Biochemist: The target is bacterial thioredoxin: MSANVTDVTDATFDTQVLKSDVPVLVDFWAEWCGPCKALAPHVHAVADEHAGKLKVVKLDIQTNQRSAMGNRVSSIPTLIVFKGGREVARQTGAAGGLQAIRRLVSSHV

The starting nanobody, numbered sequentially like the target, is: QVQLVETGGGLVQPGGSLRLSCTASGFSEGILFMTWYRQAPGKQRELVAVIMVGDDSTNYTDSVRGRFTISRDNTKNMVYLQMNSLKPEDTAVYYCNVNSNKSWGQGTQVTVSS

Structure prediction before any mutation:
Amino acid sequence: MSANVTDVTDATFDTQVLKSDVPVLVDFWAEWCGPCKALAPHVHAVADEHAGKLKVVKLDIQTNQRSAMGNRVSSIPTLIVFKGGREVARQTGAAGGLQAIRRLVSSHV
Amino acid sequence: QVQLVETGGGLVQPGGSLRLSCTASGFSEGILFMTWYRQAPGKQRELVAVIMVGDDSTNYTDSVRGRFTISRDNTKNMVYLQMNSLKPEDTAVYYCNVNSNKSWGQGTQVTVSS
Repeated sequence: MSANVTDVTDATFDTQVLKSDVPVLVDFWAEWCGPCKALAPHVHAVADEHAGKLKVVKLDIQTNQRSAMGNRVSSIPTLIVFKGGREVARQTGAAGGLQAIRRLVSSHV
Repeated sequence: QVQLVETGGGLVQPGGSLRLSCTASGFSEGILFMTWYRQAPGKQRELVAVIMVGDDSTNYTDSVRGRFTISRDNTKNMVYLQMNSLKPEDTAVYYCNVNSNKSWGQGTQVTVSS
């Protein structure tokens, strides 16, 4: 269990993601999504590797449809990197595991 | 505002098939995912199947996997549940939902009995 991955909601997305002082990796997921759950350890590992330089959050699409739809999330898992209030990278699907997530965030931290 | 109308239920023998339909209307925003739930007497409503509208990816509760198929018609905001190899334990009122909307339709009764 990593203290470096926290939940965000539609109510907190603006302050926690868009207005963050550091880049943010957002993990869009749902409890019934097997590939999302398989990715979770890798998301936690990346959060630990970049503690202090990257904020990592999870967004449950079942209860937070506004943020998911507003960011054009159409499948899960979807990982999006935000920097300066703007999307700078995204990955749909679980392919590539930990190394894919590392690559996704590397040029933005 | 949001209206969900389930149809297609009925009485069927074990091993039989039914196709449920759901019409969703009154939505002013887009649909992210569509679901089927069921509620047997004395039990809580449980998830049966999910379909993501963006890529049509699906998921099922274990007890129906391989027997039930969720599908949709994007042009009509309809979602379907094809139920094959029905068992008495599938007896329930079936409800559809979209985007985990808090309002529910009347549901459609499925009864599997010899």

Structural biologist: All the structures and outcomes here come from comparing computer predictions of the interface, and none is measured.

Biochemist: Is M52→H together with N99→W likely to strengthen binding?

Structural biologist: No, it probably weakens it greatly, so the starting design remains the current lead. There, M52 in CDR2 lies against the target's W32, I61 and S75, while N99 in CDR3 contacts the target's Q65 and hydrogen-bonds to it through the backbone. The mutant has no reliable placement. Losing a flexible hydrophobic side chain at 52 or adding bulk at 99 could each be responsible.

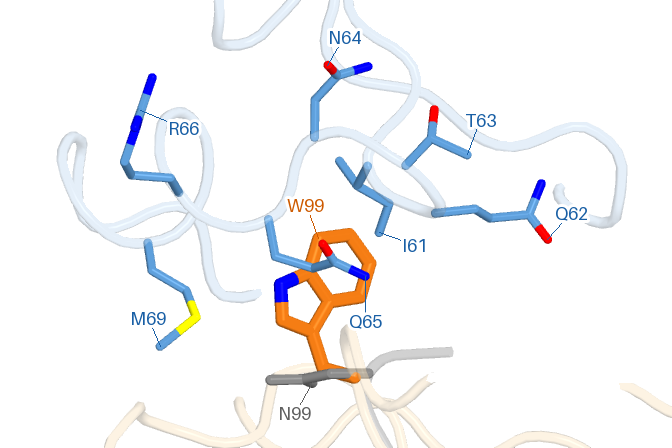
N99→W overlaid on the earlier design's pose near the target's Q62, Q65 and R66, with the old side chain gray, the new one orange and target residues blue. Here and below, any dashes link polar atoms that lie close in one sampled model; the discussion ignores those that don't recur across predictions.

Biochemist: Would the G54→D mutant be preferred over the current lead?

Structural biologist: No, the lead is predicted to bind far better. G54 in CDR2 only grazes the target's S74, yet with aspartate the complex becomes uncertain. One possibility is that a second negative charge beside the binder's D55 suits this loop poorly.

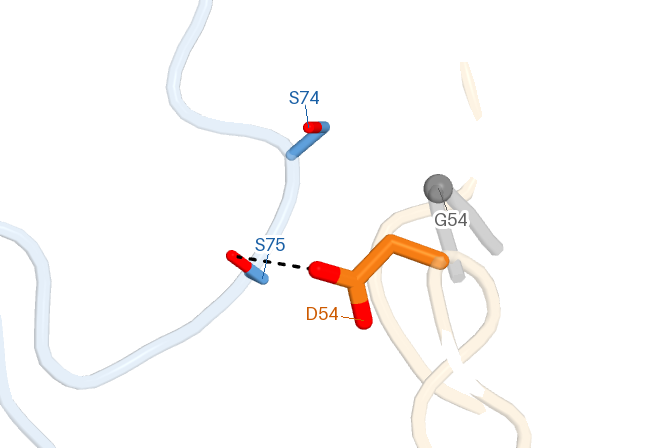
G54→D with the target's S74 and S75.

Biochemist: Where does the mutant with L32→W, N99→V and S100→N land?

Structural biologist: Far below the lead in the predictions, without a dependable binding mode. The binder's L32, in CDR1, normally nestles against the target's I61, Q65 and M69, where tryptophan may be too large. But CDR3 also changes, at N99 on the target's Q65 and at S100, which skims Q62 and Q65, so the cause stays open.

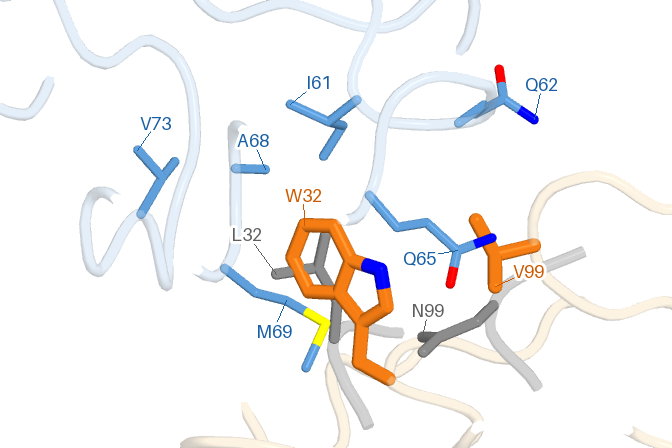
L32→W and N99→V with the target's I61, Q62, Q65 and M69.

Biochemist: Is N59→S likely to improve binding?

Structural biologist: Yes, likely, and this mutant becomes the current lead. Like asparagine, serine at this CDR2 position touches the target's W32 and hydrogen-bonds to its backbone. The differences lie elsewhere. The binder's G54 gains a backbone-to-backbone hydrogen bond with the target's S74, M52 reaches I76, and L32 trades M69 for S74. The shorter side chain may let the binder settle differently against the target's S74–I76 loop.

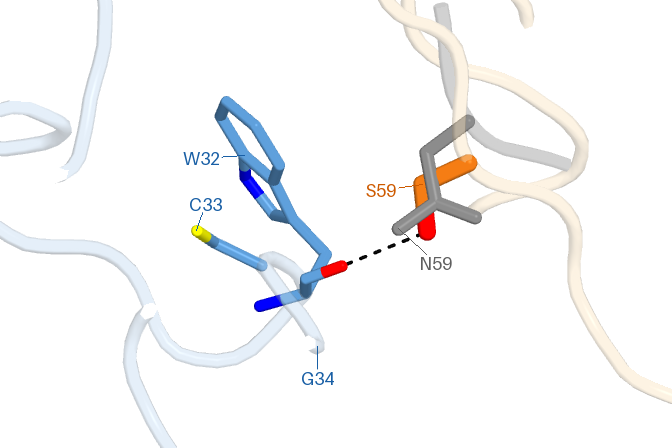
N59→S with the target's W32, C33 and G34.

Biochemist: Would a mutant with F33→Y, G54→H and S59→F be preferred?

Structural biologist: Yes, it is predicted to bind better, and all three mutations carry forward. Y33 in CDR1 keeps phenylalanine's contacts with the target's W32, I61 and Q62. H54 rests on the target's S74, replacing the backbone hydrogen bond. F59 gives up its hydrogen bond too, but lies across the target's W32 and C33, a nonpolar surface that plausibly suits a ring. The binder's L32 returns from S74 to M69, M52 leaves I76, and D55 loosens from S75. No single mutation can take the credit.

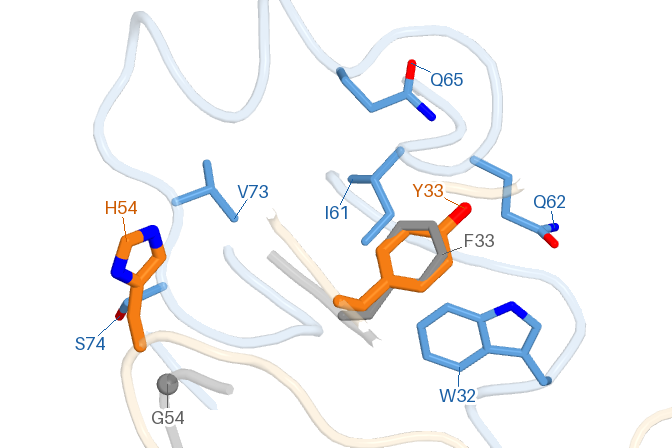
F33→Y and G54→H with the target's W32, I61, Q62 and S74.

Biochemist: Where does G30→N fall relative to the current lead?

Structural biologist: Below it, as modelled. Either residue at this CDR1 position only brushes the target's M69, but the binder's L32 loses its own contact with that methionine. Glycine may allow a loop shape that holds the leucine in place.

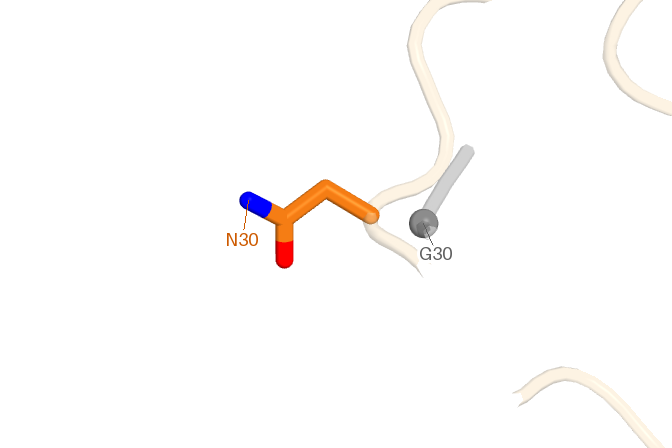
G30→N, with no target residue near enough to be drawn.

Biochemist: Are Y33→F, V50→I and S57→G together likely to strengthen binding?

Structural biologist: No, they probably weaken it a great deal. F33 keeps the target's I61 and Q62 but loses W32. In CDR2, I50 still meets that tryptophan, as valine does, and G57 loses serine's faint touch on the target's S75. These modest contact changes don't readily explain so large a drop.

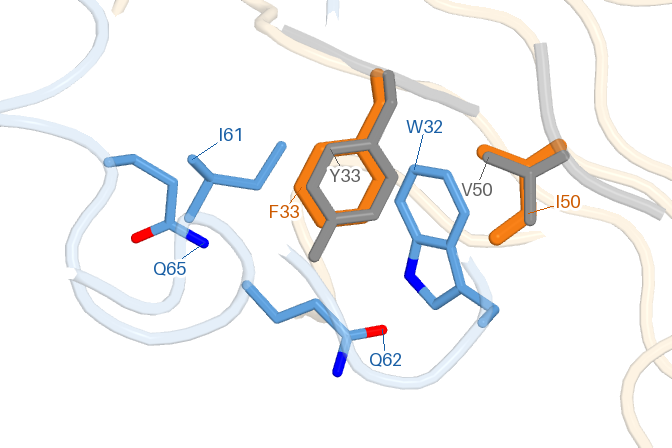
Y33→F and V50→I with the target's W32, I61 and Q62.

Biochemist: Would V50→I alone be favored over the lead?

Structural biologist: No, the lead is expected to bind far better. The nanobody adopts a different pose, with residue 50 leaving the target's W32 for Q65 and M69. One extra methylene is enough for a large predicted loss, which suggests little spare room around V50. It could also account for the previous mutant's drop, though it doesn't clear the other two mutations.

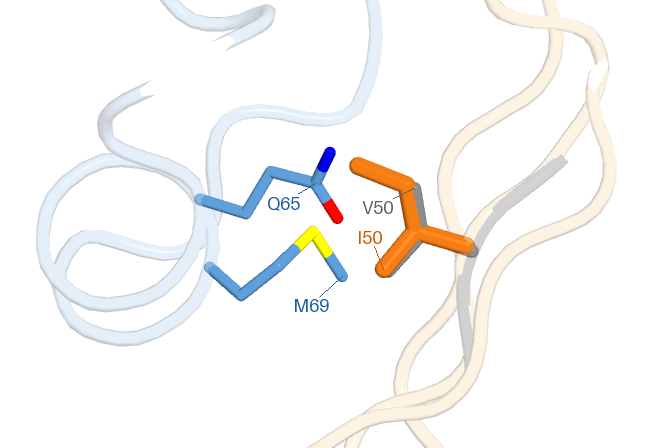
V50→I with the target's Q65 and M69, the old binder overlaid on the new pose.

Biochemist: Where does L32→N land?

Structural biologist: Far below the lead, with no trustworthy predicted pose. The binder's leucine sits against the target's I61 and M69, both hydrophobic. Asparagine is similar in size but polar, so the likely lesson is that this patch needs a nonpolar partner.

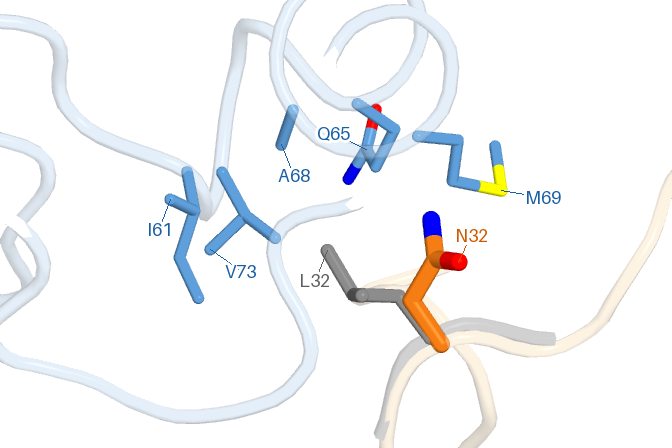
L32→N overlaid on the earlier design's pose, near the target's I61 and M69.

Biochemist: Is combining G30→D, L32→I and S100→P likely to help binding?

Structural biologist: No, it probably hurts badly, and no convincing complex emerges. In the lead, L32 covers the target's I61 and M69, while G30 and S100 lightly touch M69 and Q62, respectively. Isoleucine stays hydrophobic but branches closer to the backbone, aspartate adds charge, and proline constrains CDR3. Any of these could matter.

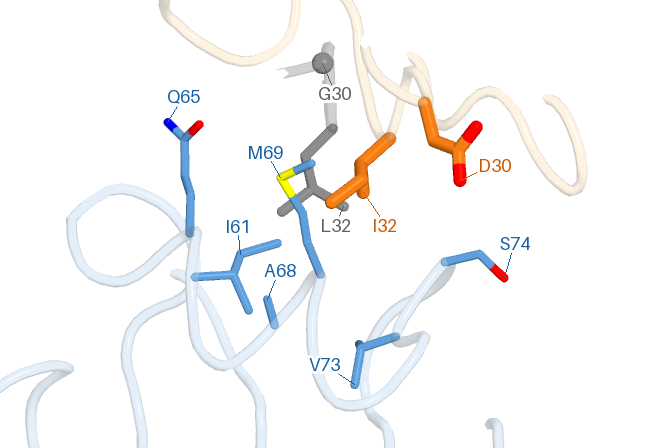
L32→I and G30→D with the target's I61, Q65 and M69.

Biochemist: Would the mutant with L32→F, Y33→D and S57→T be preferred?

Structural biologist: No, the predictions strongly favor the lead and leave this mutant's position unresolved. Aspartate puts a charge where the binder's Y33 meets the target's W32, I61 and Q62, and phenylalanine enlarges the side chain facing I61 and M69. Threonine looks milder, since S57 is only just in reach of the target's S75, but the effects can't be separated.

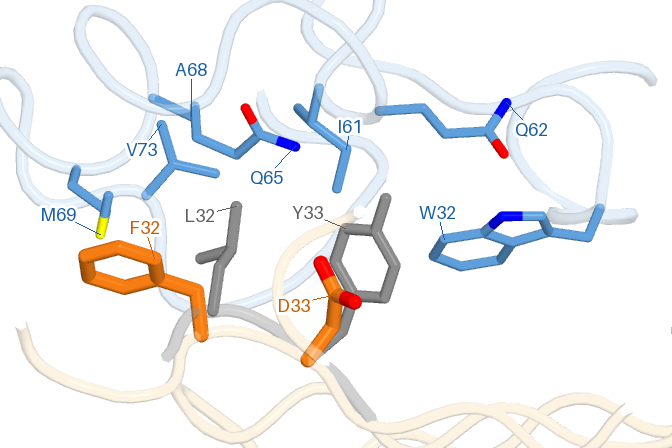
L32→F and Y33→D overlaid on the earlier design's pose, near the target's W32, I61, Q62 and M69.

Biochemist: Where does Y33→W with F59→L stand?

Structural biologist: Far below the lead in predicted binding, and without a settled pose. In the lead both rings touch the target's W32, with Y33 also on I61 and Q62, and F59 on C33. One side chain grows and the other loses its ring, so hydrophobic character alone seems insufficient without the right shapes.

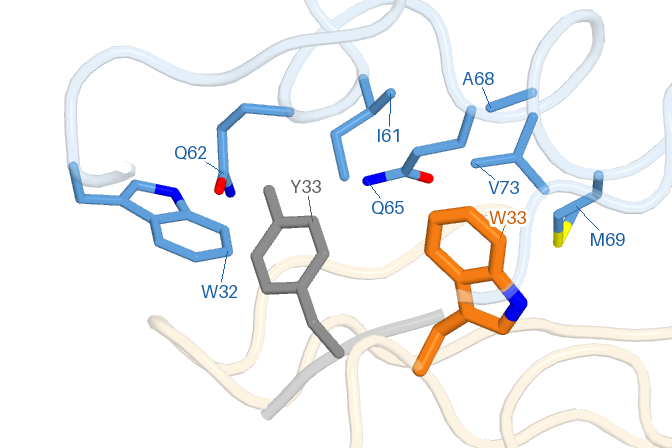
Y33→W with the target's W32, I61 and Q62.

Biochemist: Are L32→I, V50→Y and F59→G likely to tighten binding?

Structural biologist: No, they probably weaken it severely, and the mutant can't be placed with any certainty. Glycine removes the ring covering the target's W32 and C33, tyrosine adds bulk where V50 meets that tryptophan, and isoleucine reshapes the contact with I61 and M69. Crowding at 50 would fit the V50→I result, but it is only one candidate.

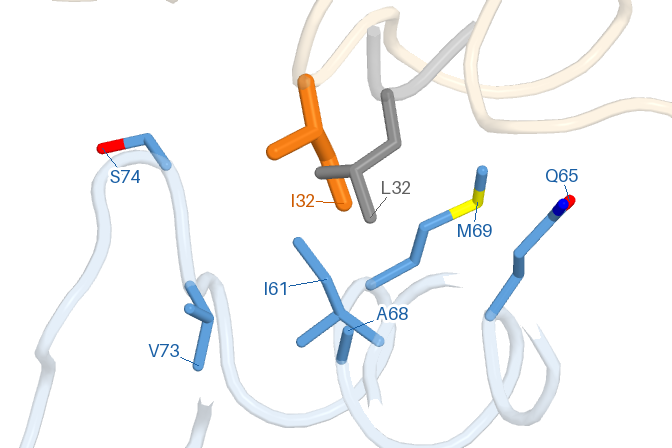
L32→I with the target's I61, Q65 and M69.

Biochemist: Would H54→R with D55→S be preferred over the current lead?

Structural biologist: Yes, it is predicted to bind better, and it becomes the new lead. R54 lies against the target's S74, as histidine does. Whereas D55 only skims S74 and S75, S55 sits on S74 and hydrogen-bonds to its backbone. The binder's F59 also reaches the target's I76. A small, neutral hydroxyl may approach that backbone more easily than a carboxylate, although arginine could contribute too.

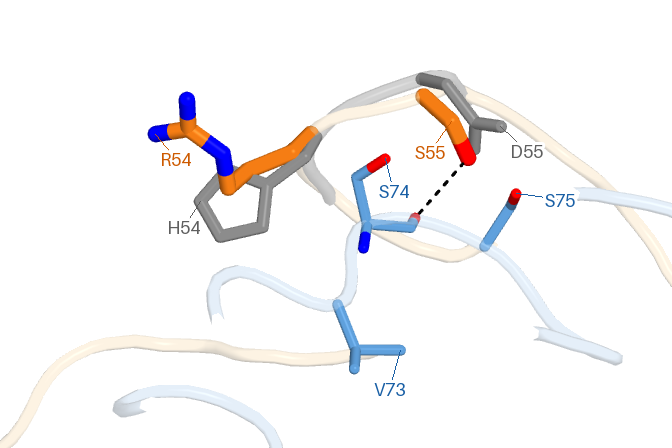
D55→S and H54→R with the target's V73, S74 and S75.

Biochemist: Where does S55→H land against that lead?

Structural biologist: Below it, by prediction. Histidine moves to the target's S75, giving up the contact and hydrogen bond with S74, and the binder's F59 loses I76. Since only position 55 changes, this supports serine being useful in its own right, probably because it fits close to the target's backbone.

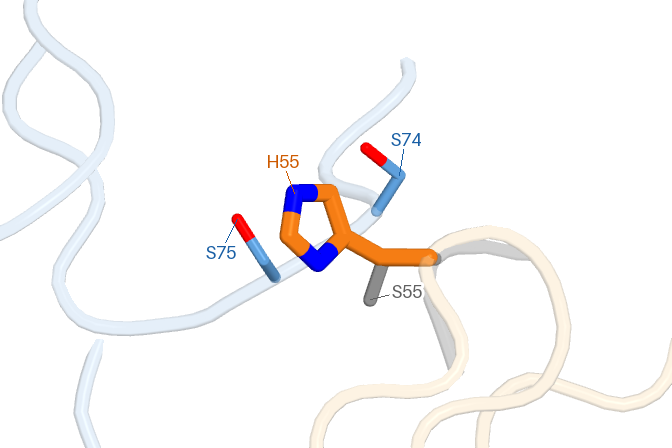
S55→H with the target's S74 and S75.

Biochemist: Is the combination of G30→A, Y33→E and F59→W likely to strengthen binding?

Structural biologist: No, it probably weakens it sharply, leaving no credible pose. The lead's F59 spans the target's W32, C33, P35 and I76, where a larger ring may not fit. Glutamate brings charge to Y33's site on the target's W32, I61 and Q62, and alanine may stiffen the loop near M69. The blame can't be assigned to just one.

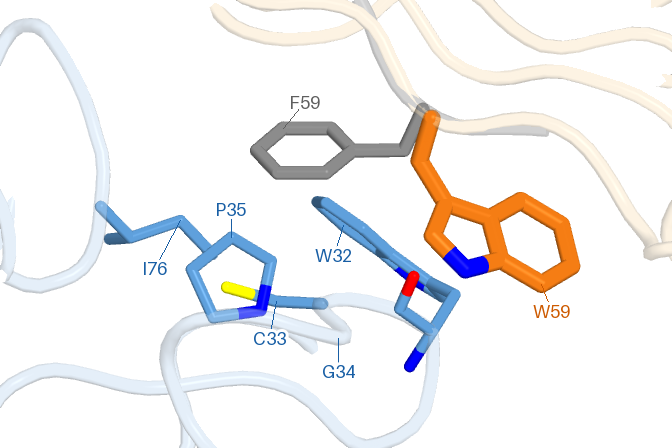
F59→W overlaid on the earlier design's pose, near the target's W32, C33, P35 and I76.

Biochemist: Would a mutant with Y33→G, V50→M and F59→N engage the target better?

Structural biologist: No, the lead is computed to bind far better, and this mutant's placement is unclear. All three original side chains touch the target's W32. The mutations remove two rings, which also cover I61, Q62, C33, P35 and I76, and lengthen residue 50. Asparagine at 59 is compatible with the starting pose, so it may not be the whole explanation.

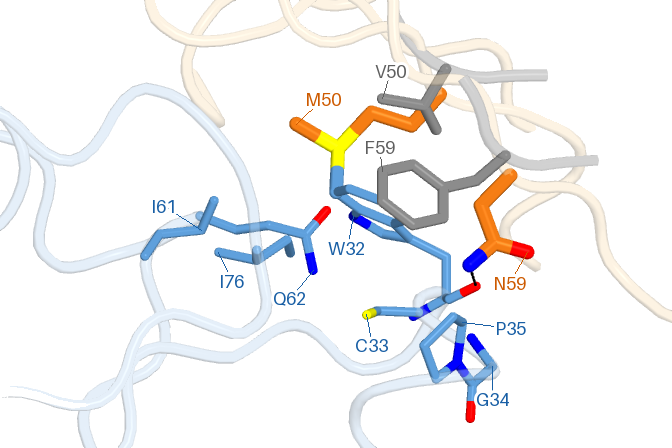
F59→N and V50→M with the target's W32, C33, P35 and I76.

Biochemist: Where does Y33→I land relative to the current lead?

Structural biologist: Below it in the predictions. Isoleucine keeps the target's Q62 but loses W32 and I61, and the binder's F59 slips off I76. Elsewhere the binder's E29 rests against R66, M52 meets S74, and S100 hydrogen-bonds to the backbone of Q62, but these don't compensate. A ring at 33 seems better able to span the site.

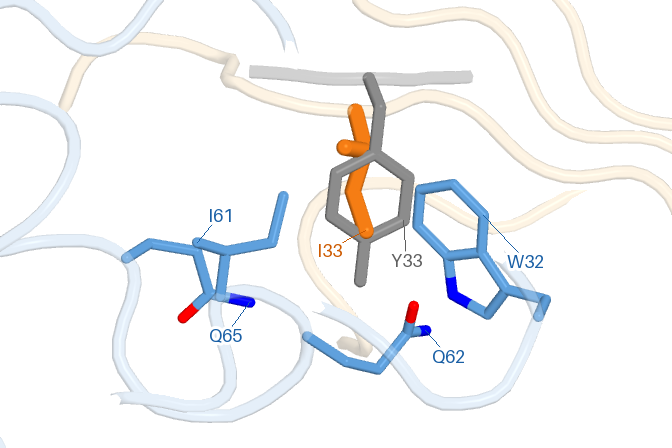
Y33→I with the target's W32, I61 and Q62.

Biochemist: Which design is best overall?

Structural biologist: The lead established by H54→R and D55→S. Relative to the start it carries F33→Y, G54→R, D55→S and N59→F, and it is predicted to bind far better, with a confidently modelled interface.

Its sequence is: QVQLVETGGGLVQPGGSLRLSCTASGFSEGILYMTWYRQAPGKQRELVAVIMVRSDSTFYTDSVRGRFTISRDNTKNMVYLQMNSLKPEDTAVYYCNVNSNKSWGQGTQVTVSS

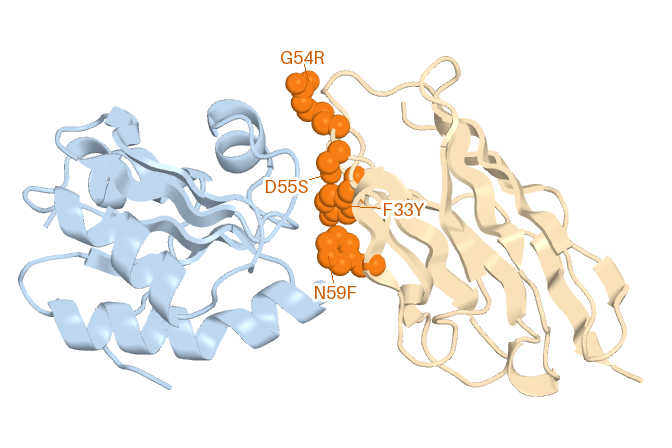
The whole final complex, with the target pale blue, the binder pale orange and the side chains that differ from the start as orange spheres.

Biochemist: So what does this target want from a binder?

Structural biologist: The predictions favor a close-fitting, largely hydrophobic surround for the target's W32, supplied by the binder's Y33, framework L47, V50, M52 and F59. They favor a compact valine at 50, a tyrosine ring at 33 that also reaches the target's I61 and Q62, and phenylalanine at 59 extending over C33, P35 and I76, though the last two enter the design together. The binder's L32 provides a nonpolar partner for the target's I61 and M69, apparently helped by glycine at 30.

Around that core, they favor a small hydrogen-bonding serine at 55 against the backbone of the target's S74, with R54 alongside. The binder's N99 makes a backbone hydrogen bond to the target's Q65, and E29 forms a salt bridge with R66, though neither is tested alone.

The single mutations argue against a polar residue at binder position 32, isoleucine at 33 or 50, aspartate at 54, histidine at 55 and asparagine at 30. Charge at 33 and larger rings at 32, 33 or 59 also look unfavorable in the predictions, but that evidence comes only from combined mutations.